The target was a LuxR family transcriptional regulator from Gemmatimonas.

Target sequence: MGDERTGEVRPLVAVVDDDDAARVSLTRLLDISGFTASGFDSGAAFLDAPEAAAVRCVVTDLQMPGLTGLDLQQALTARGIVVPMVFVTGFGTVSSSVQAMRDGAVDFLEKPADPGALLDAVERAVARGASLQAKAEVSADVQRRLDLLTGRERQVFAGVVQGLANKQIAAQLGIALKTVKVHRGRVMQKMEAQSVADLVRFAEALGV

Starting minibinder sequence: MSPYMKELGRKLKEKFGKDGYRVYLYYDEDKRSLVAINENTGLKVVVPKKLIGKDVDKQVEQIYLFFELLTKR

The predicted pose of the binder on its target:
């Protein structure tokens, strides 16, 4: 257990391994090491689990019946779940380890995995997962606000974040300066922005 | 050795002894870490610092699981 008196939420980690003994031991190790760990005997079982979107790290065997660990990562991405992966496998090949790392794996460990290295990899993955999840949540919130803008308001938003003055936006859009000011006020309101700096920060969160 | 480490060593001897294994602790000066060694197998694990001084029973279980993971393929 972590520090019970602080009330800190323990990071959720999924263990995906078709070997029952390995899965049980690893799940228990993670649980006593400060994580909330859940074991799954297949990638499909994990994907169907209600907690799949909330995990901060997935520890998975690379070679499993049905979905491989790499297939699992791709399936999570297709569902919009951004979660770091730590791979543990009995056969590490150069090509499979390269592919895993290119797809964003935090680490790739050969069985029998050094337990200290495994825990270190999970800690790094959990820290990265928390950052990625926070960024994704911010981006989703900003996207929802952006969806409330009318077409004109979106054009005004784009001009503001490019650094154009209201007069330049008016000229570019072929509308009155007074109309730009009205749209800009509505953009500020709908985007929940208190400054142009907020709008720029929101645009950066969306990758625009 | 601290009282925590002496108690940890005692409990490791008890837990692993039930399976016929001799496990003892030593401090590795180069790694600046406490190390558990299973004398029967020669396997060594570095004892994680997070639990030291906090929960000896949980640390015994952690070390047991470390060795269990090292012996599985």

All structures and effects on binding described here came from computation rather than measurement.

## Round 1: Arg73Lys

The Arg73Lys substitution was predicted to be neutral for binding, leaving the starting design as the incumbent, the best design so far. Arg73, in the loop at the binder's C-terminus, only grazed target Lys111 and Pro112. The lysine variant could not be placed reliably, but exchanging one long, positive side chain for another plausibly mattered little at so marginal a contact.

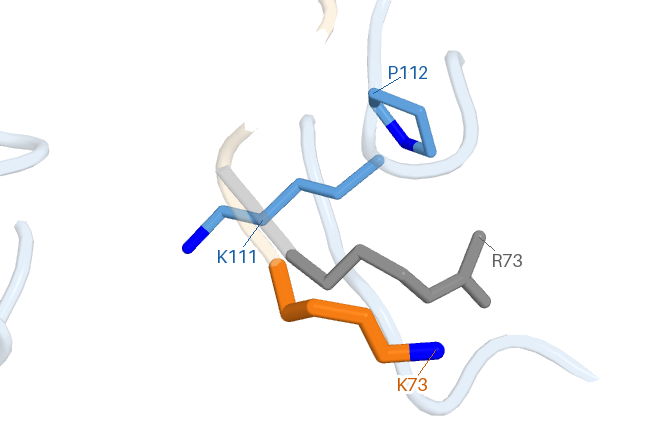
Arg73Lys beside target Lys111 and Pro112, with the old side chain in gray, the new one in orange and target residues in blue. Dashes in these pictures mark polar contacts in a single prediction; the text follows the consensus of the predictions, so the two can differ.

## Round 2: Glu61Gln and Phe66Tyr

The binder bearing Glu61Gln and Phe66Tyr was predicted to hold the target less well than the incumbent. In the binder's second helix, Glu61 had lain against target Arg28 and Ile32, forming a salt bridge with the arginine, while Phe66 had covered target Leu29, Pro115 and Leu119. A tyrosine hydroxyl may have been poorly suited to that nonpolar patch, but the variant's pose was uncertain and the two effects could not be separated.

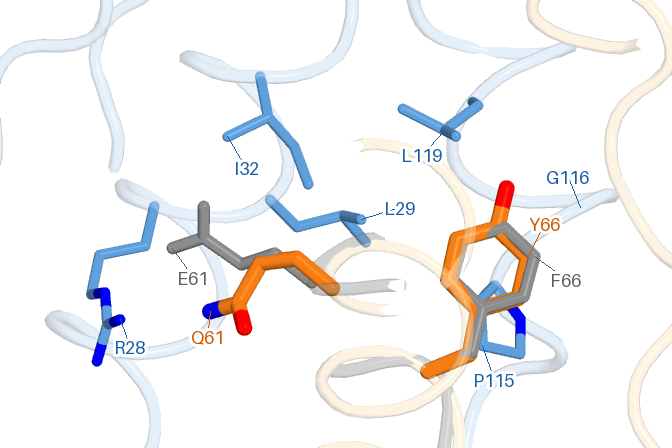
Glu61Gln and Phe66Tyr with target Arg28, Leu29, Ile32, Pro115 and Leu119.

## Round 3: Gly9Glu

The modelled interaction between the target and the Gly9Glu variant was essentially unaffected. Gly9 lay in the binder's first helix and made no persistent contact with the target. This probably explained why an added charge was tolerated, although no dependable pose emerged for the variant.

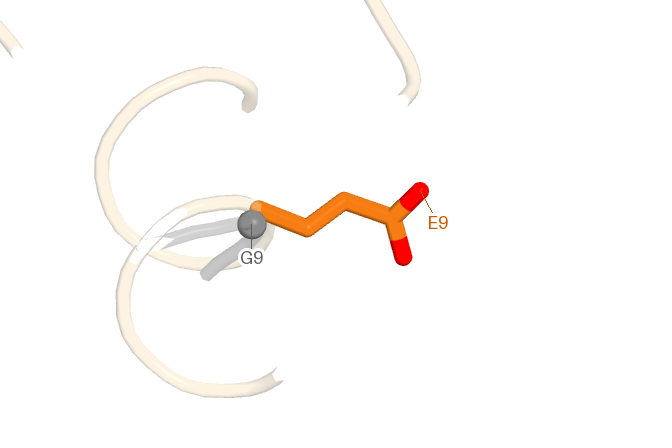
Gly9Glu, with no target residue close enough to be drawn.

## Round 4: Gln62Lys

In the calculations, Gln62Lys appeared to compromise binding. Gln62, in the second helix, had rested against target Ile32 and hydrogen-bonded to target Ser33. The lysine's placement was unresolved, but a charged group is costly to withdraw from water, and neither neighbour offered an opposite charge in compensation.

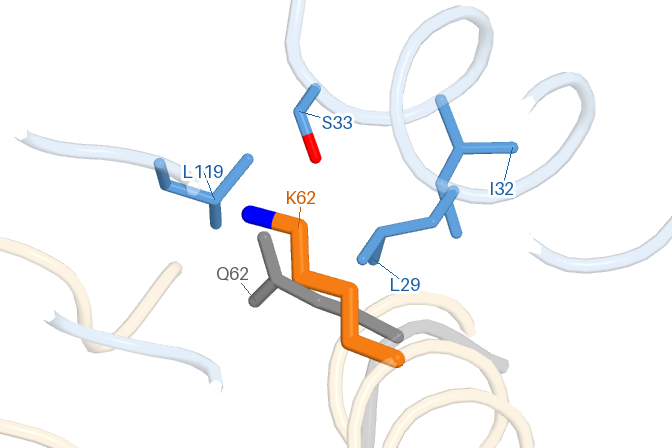
Gln62Lys with target Leu29, Ile32, Ser33 and Leu119.

## Round 5: Arg73Gln

The Arg73Gln substitution was predicted to help binding, and the variant became the incumbent. Where arginine had merely brushed the target's loop, glutamine settled against Lys111, Pro112 and Ala113 and hydrogen-bonded to the Ala113 backbone. A neutral amide probably suited this site by pairing with the main chain without bringing positive charge near target Lys111.

Elsewhere, binder Leu65, Phe66 and Leu69 gained contacts with target Ile32, Gly116 and Pro115, respectively. Binder Glu61 lost its salt bridge to Arg28, and binder Gln62 its hydrogen bond to Ser33.

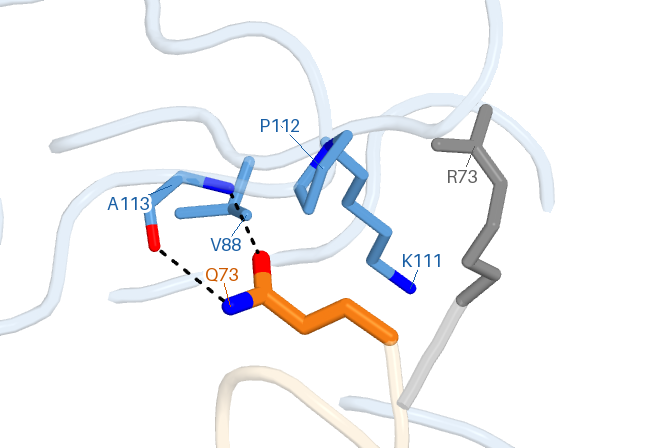
Arg73Gln with target Val88, Lys111, Pro112 and Ala113.

## Round 6: Gln73Asn

The binder bearing Gln73Asn was predicted to bind more weakly than the incumbent. Asparagine still met target Lys111 and Pro112 but lost both the packing and the hydrogen bond at Ala113, suggesting that an amide one methylene shorter could not reach. Binder Leu69 also parted from target Pro115, and the return of the salt bridge between binder Glu61 and target Arg28 did not make up the difference.

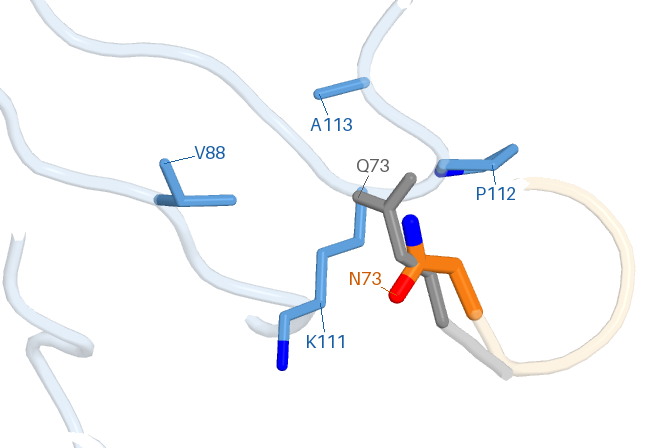
Gln73Asn with target Val88, Lys111, Pro112 and Ala113.

## Round 7: Lys58Glu and Glu61Arg

The computed interaction between the target and the variant carrying Lys58Glu and Glu61Arg suffered severely. Both original residues, in the second helix, had touched target Ile32, Lys58 only lightly. Arginine at position 61 may have been repelled by target Arg28, but the pose was unreliable and neither charge reversal was tested alone.

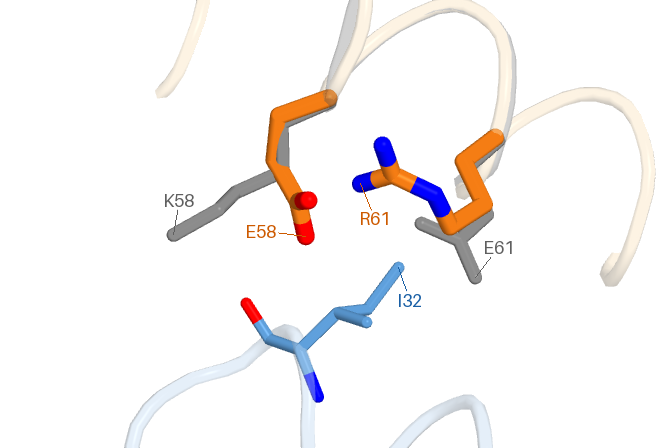
Lys58Glu and Glu61Arg near target Ile32, with the variant laid onto the earlier design's pose.

## Round 8: Gln73Trp

According to the predictions, Gln73Trp appeared to be neutral, and glutamine was retained. Tryptophan gave up the contacts with target Ala113, kept those with Lys111 and Pro112, and extended to the target's hydrophobic Leu26, Val88 and Leu118. Binder Lys72 also gained a hydrogen bond to target Ser25. Burial of the large indole ring may have roughly repaid the lost backbone hydrogen bond.

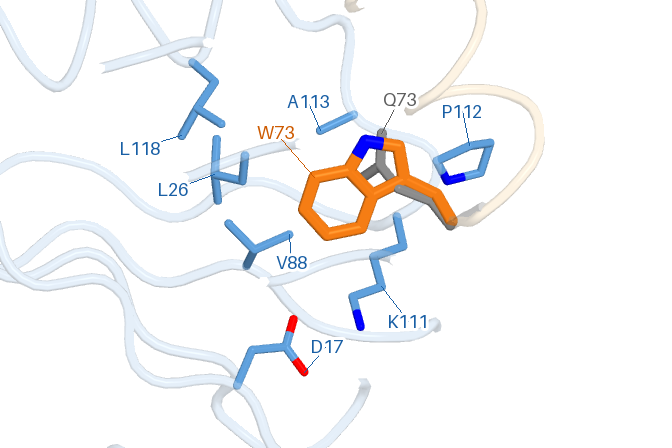
Gln73Trp with target Leu26, Val88, Lys111, Pro112, Ala113 and Leu118.

## Round 9: Glu68Gln

The Glu68Gln substitution hurt predicted binding. Glu68, in the second helix, had lain against target Ser25 and hydrogen-bonded to it, whereas glutamine scarcely reached that residue. A carboxylate generally accepts a hydrogen bond from a hydroxyl more strongly than an amide does, which may explain the decline. Binder Glu61 regained its salt bridge with target Arg28, again without rescuing the variant.

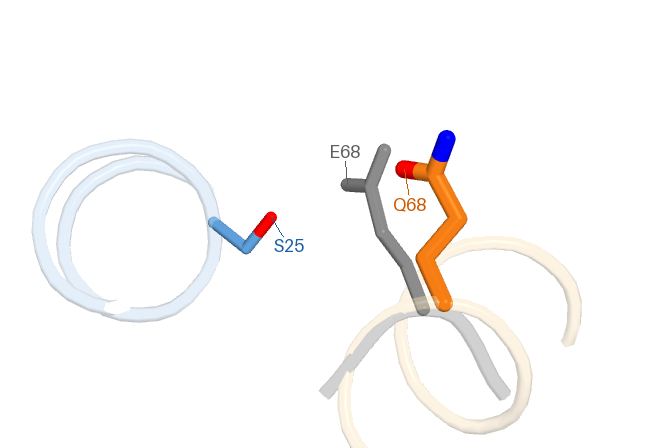
Glu68Gln beside target Ser25.

## Round 10: Leu65Tyr

The binder bearing Leu65Tyr was expected to hold the target far less well than the incumbent. Leu65 had projected from the second helix against target Arg28, Leu29 and Ile32. No trustworthy pose was obtained with tyrosine, but its long, rigid ring and polar tip were probably hard to accommodate where the helix lay close to the target.

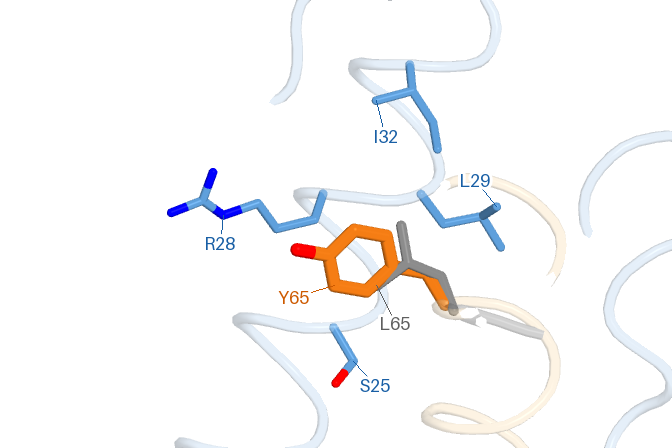
Leu65Tyr with target Ser25, Arg28, Leu29 and Ile32.

## Round 11: Gln73Glu

The predicted interaction between the target and the Gln73Glu variant suffered. Glutamate is similar to glutamine in size, but its side chain is negative and cannot donate a hydrogen bond. It may therefore have failed to keep the bond to the backbone of target Ala113, although the variant's geometry was too uncertain to confirm this.

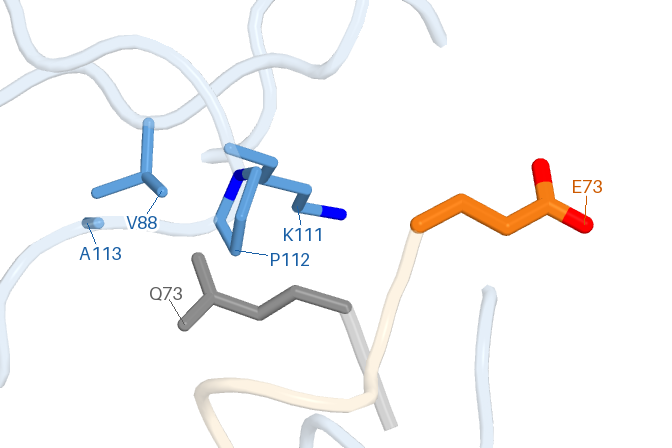
Gln73Glu with target Val88, Lys111, Pro112 and Ala113.

## Round 12: Phe66Met

In the calculations, Phe66Met appeared to boost binding greatly, and it joined Arg73Gln in the incumbent. Methionine kept the contacts with target Leu29 and Pro115 but relinquished Gly116 and Leu119. Meanwhile, binder Lys58 closed onto target Ile32, and binder Gln62 recovered its hydrogen bond to target Ser33. These contacts alone did not explain so large a gain; a slimmer, flexible hydrophobic side chain may have let the whole helix seat better.

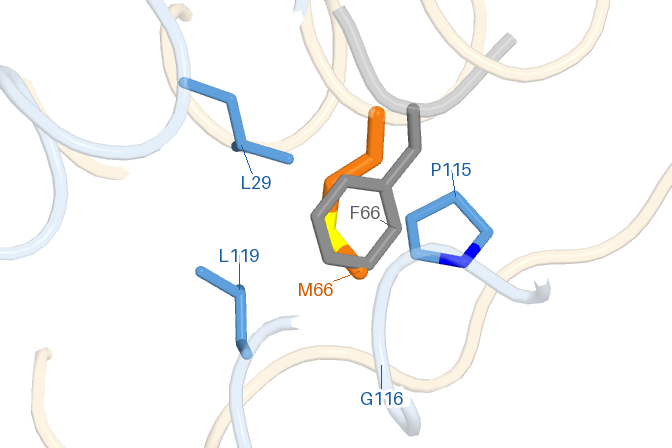
Phe66Met with target Leu29, Pro115, Gly116 and Leu119.

## Round 13: Leu51Arg

The Leu51Arg substitution was computed to be neutral for binding and was not carried forward. Leu51, in a binder loop, had made no lasting target contact, whereas arginine lay against target Leu119 and formed salt bridges with Asp120 and Glu123. The cost of ordering and partly desolvating the arginine may have cancelled the benefit of these ion pairs.

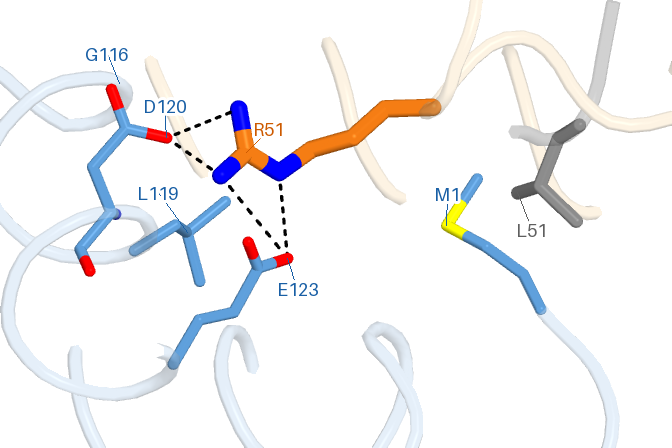
Leu51Arg with target Leu119, Asp120 and Glu123, the old binder being laid onto the new pose.

## Round 14: Glu61Lys

The binder bearing Glu61Lys was predicted to bind about as well as the incumbent, which was kept. Lysine leaned on target Ile32 just as glutamate had, presumably through its aliphatic stem. Positive charge at position 61 was thus tolerated in this background, which weakened simple repulsion as an explanation for round 7.

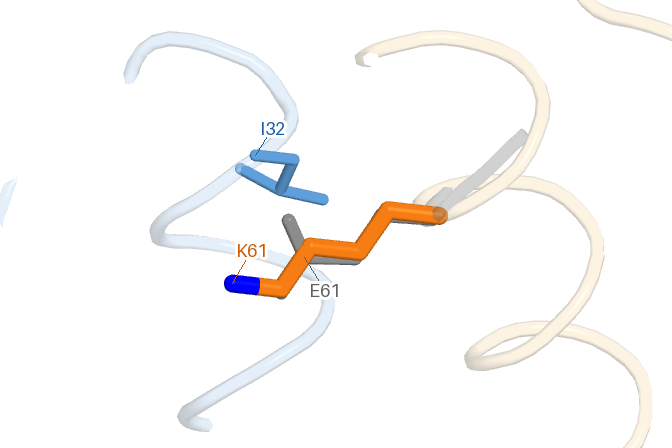
Glu61Lys beside target Ile32.

## Round 15: Gln62Met

The modelled interaction between the target and the Gln62Met variant was about the same, so glutamine stayed. Methionine preserved the contact with target Ile32 but lost the hydrogen bond to Ser33. Together with round 4, this suggested that the bond was replaceable and that the site accepted uncharged side chains more readily than lysine.

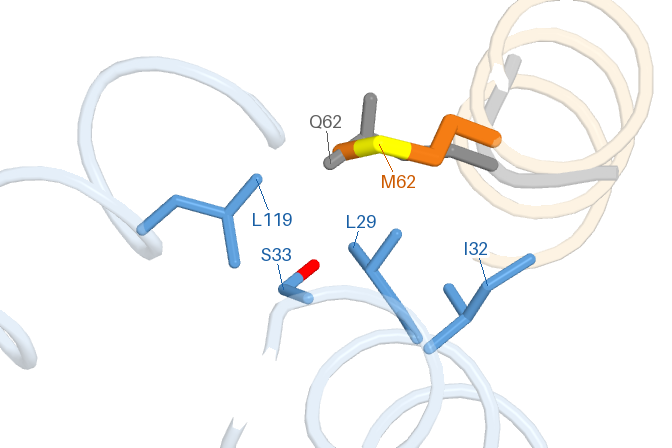
Gln62Met with target Leu29, Ile32, Ser33 and Leu119.

## Round 16: Leu65Tyr and Met66Ile

According to the predictions, Leu65Tyr and Met66Ile together appeared to compromise binding severely. Leu65 had contacted target Arg28, Leu29 and Ile32, and Met66 had spanned target Leu29 and Pro115; their replacements could not be positioned with confidence. Because Leu65Tyr alone had been very damaging, it may have sufficed to cause the loss, leaving the effect of the β-branched isoleucine unknown.

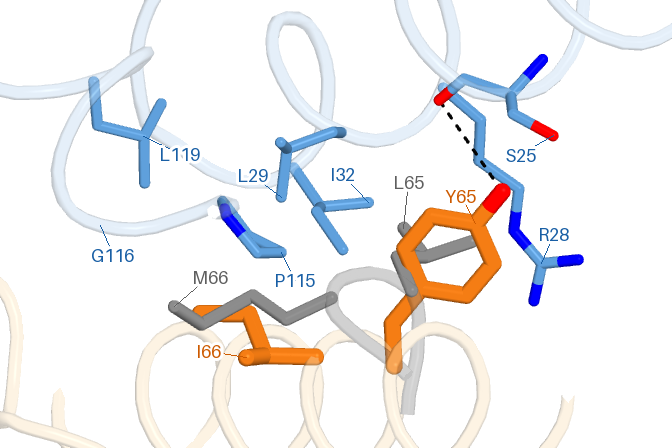
Leu65Tyr and Met66Ile with target Arg28, Leu29, Ile32 and Pro115.

## Round 17: Lys72Trp and Gln73Tyr

The Lys72Trp and Gln73Tyr substitutions together were predicted to hurt binding. At the end of the second helix, Trp72 kept lysine's contact with target Ala21 and exchanged Ser25 for Ala22. Tyr73 left target Pro112 for Ala22, Leu26, Val88 and Lys111 and hydrogen-bonded to target Asp17, while its backbone bonded to that of Ala113. The broader contacts did not account for the decline. Adjacent aromatic rings may have crowded the site, but neither substitution was isolated.

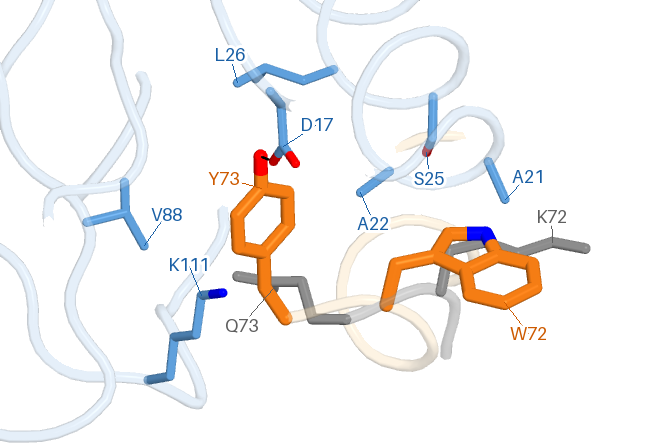
Lys72Trp and Gln73Tyr with target Asp17, Ala21, Ala22, Ser25, Leu26, Val88 and Lys111.

## Round 18: Pro48Arg and Lys72Leu

The binder bearing Pro48Arg and Lys72Leu was predicted to hold the target better than the incumbent and replaced it. Pro48, in a binder loop, had only skimmed target Leu119. Arginine lay against that leucine, hydrogen-bonded to the backbone of target Gly116 and formed salt bridges with Asp120 and Glu123. Leu72 lost lysine's contact with target Ser25 but remained against Ala21, a natural partner for a nonpolar side chain.

Binder Gln73 also regained contact with target Lys111, while binder Leu69 lost target Pro115. Either substitution could have supplied the gain, particularly as salt bridges to the same acidic pair had brought no advantage in round 13.

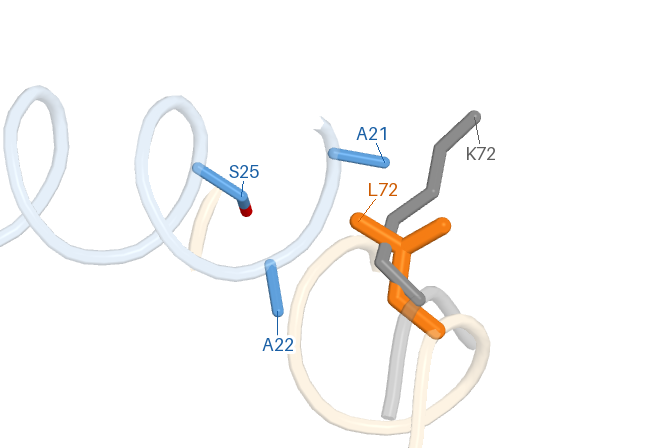
Lys72Leu with target Ala21, Ala22 and Ser25.

## The final design and the target's preferences

The best design overall carried Pro48Arg, Phe66Met, Lys72Leu and Arg73Gln. It was predicted to bind far better than the starting design, and its interface was modelled with confidence.

Final sequence: MSPYMKELGRKLKEKFGKDGYRVYLYYDEDKRSLVAINENTGLKVVVRKKLIGKDVDKQVEQIYLMFELLTLQ

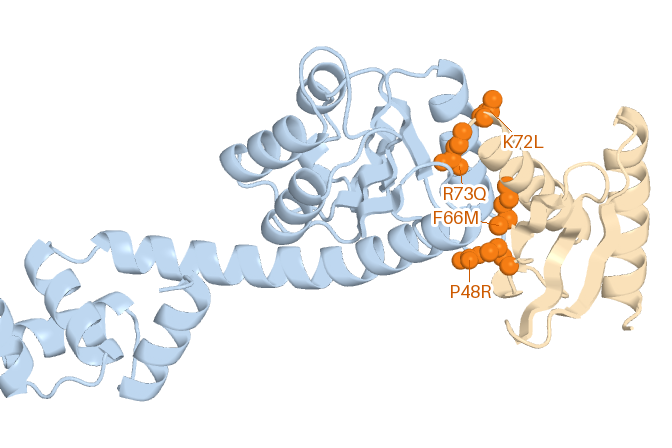
The whole final complex, with the target in pale blue, the binder in pale orange and side chains that differ from the start as orange spheres.

The predictions favored a binder helix presenting aliphatic side chains to the target surface around Leu26, Leu29 and Pro115. Binder Leu65, Met66, Leu69 and Leu70 formed this core, with leucine strongly preferred to tyrosine at 65 and methionine to phenylalanine at 66; positions 69 and 70 were never varied. Beside the core, binder positions 58, 61 and 62 laid long side chains against target Ile32. Position 61 accepted glutamate or lysine, and position 62 glutamine or methionine.

At the margins, the predictions favored glutamate at binder position 68 for target Ser25, and glutamine at 73 for the backbone of target Ala113, with tryptophan a comparable hydrophobic alternative. Arginine at 48, facing the target's Asp120 and Glu123, and leucine at 72, facing its Ala21, were favored as a pair.

Besides tyrosine at 65, the predictions argued against lysine at 62, glutamine at 68, and charged residues or the shorter asparagine at 73. They also disfavored Glu61Gln with Phe66Tyr, Lys72Trp with Gln73Tyr, and especially Lys58Glu with Glu61Arg. Overall, predicted binding appeared to depend more on how well each side chain fitted its site than on how much of the target it touched.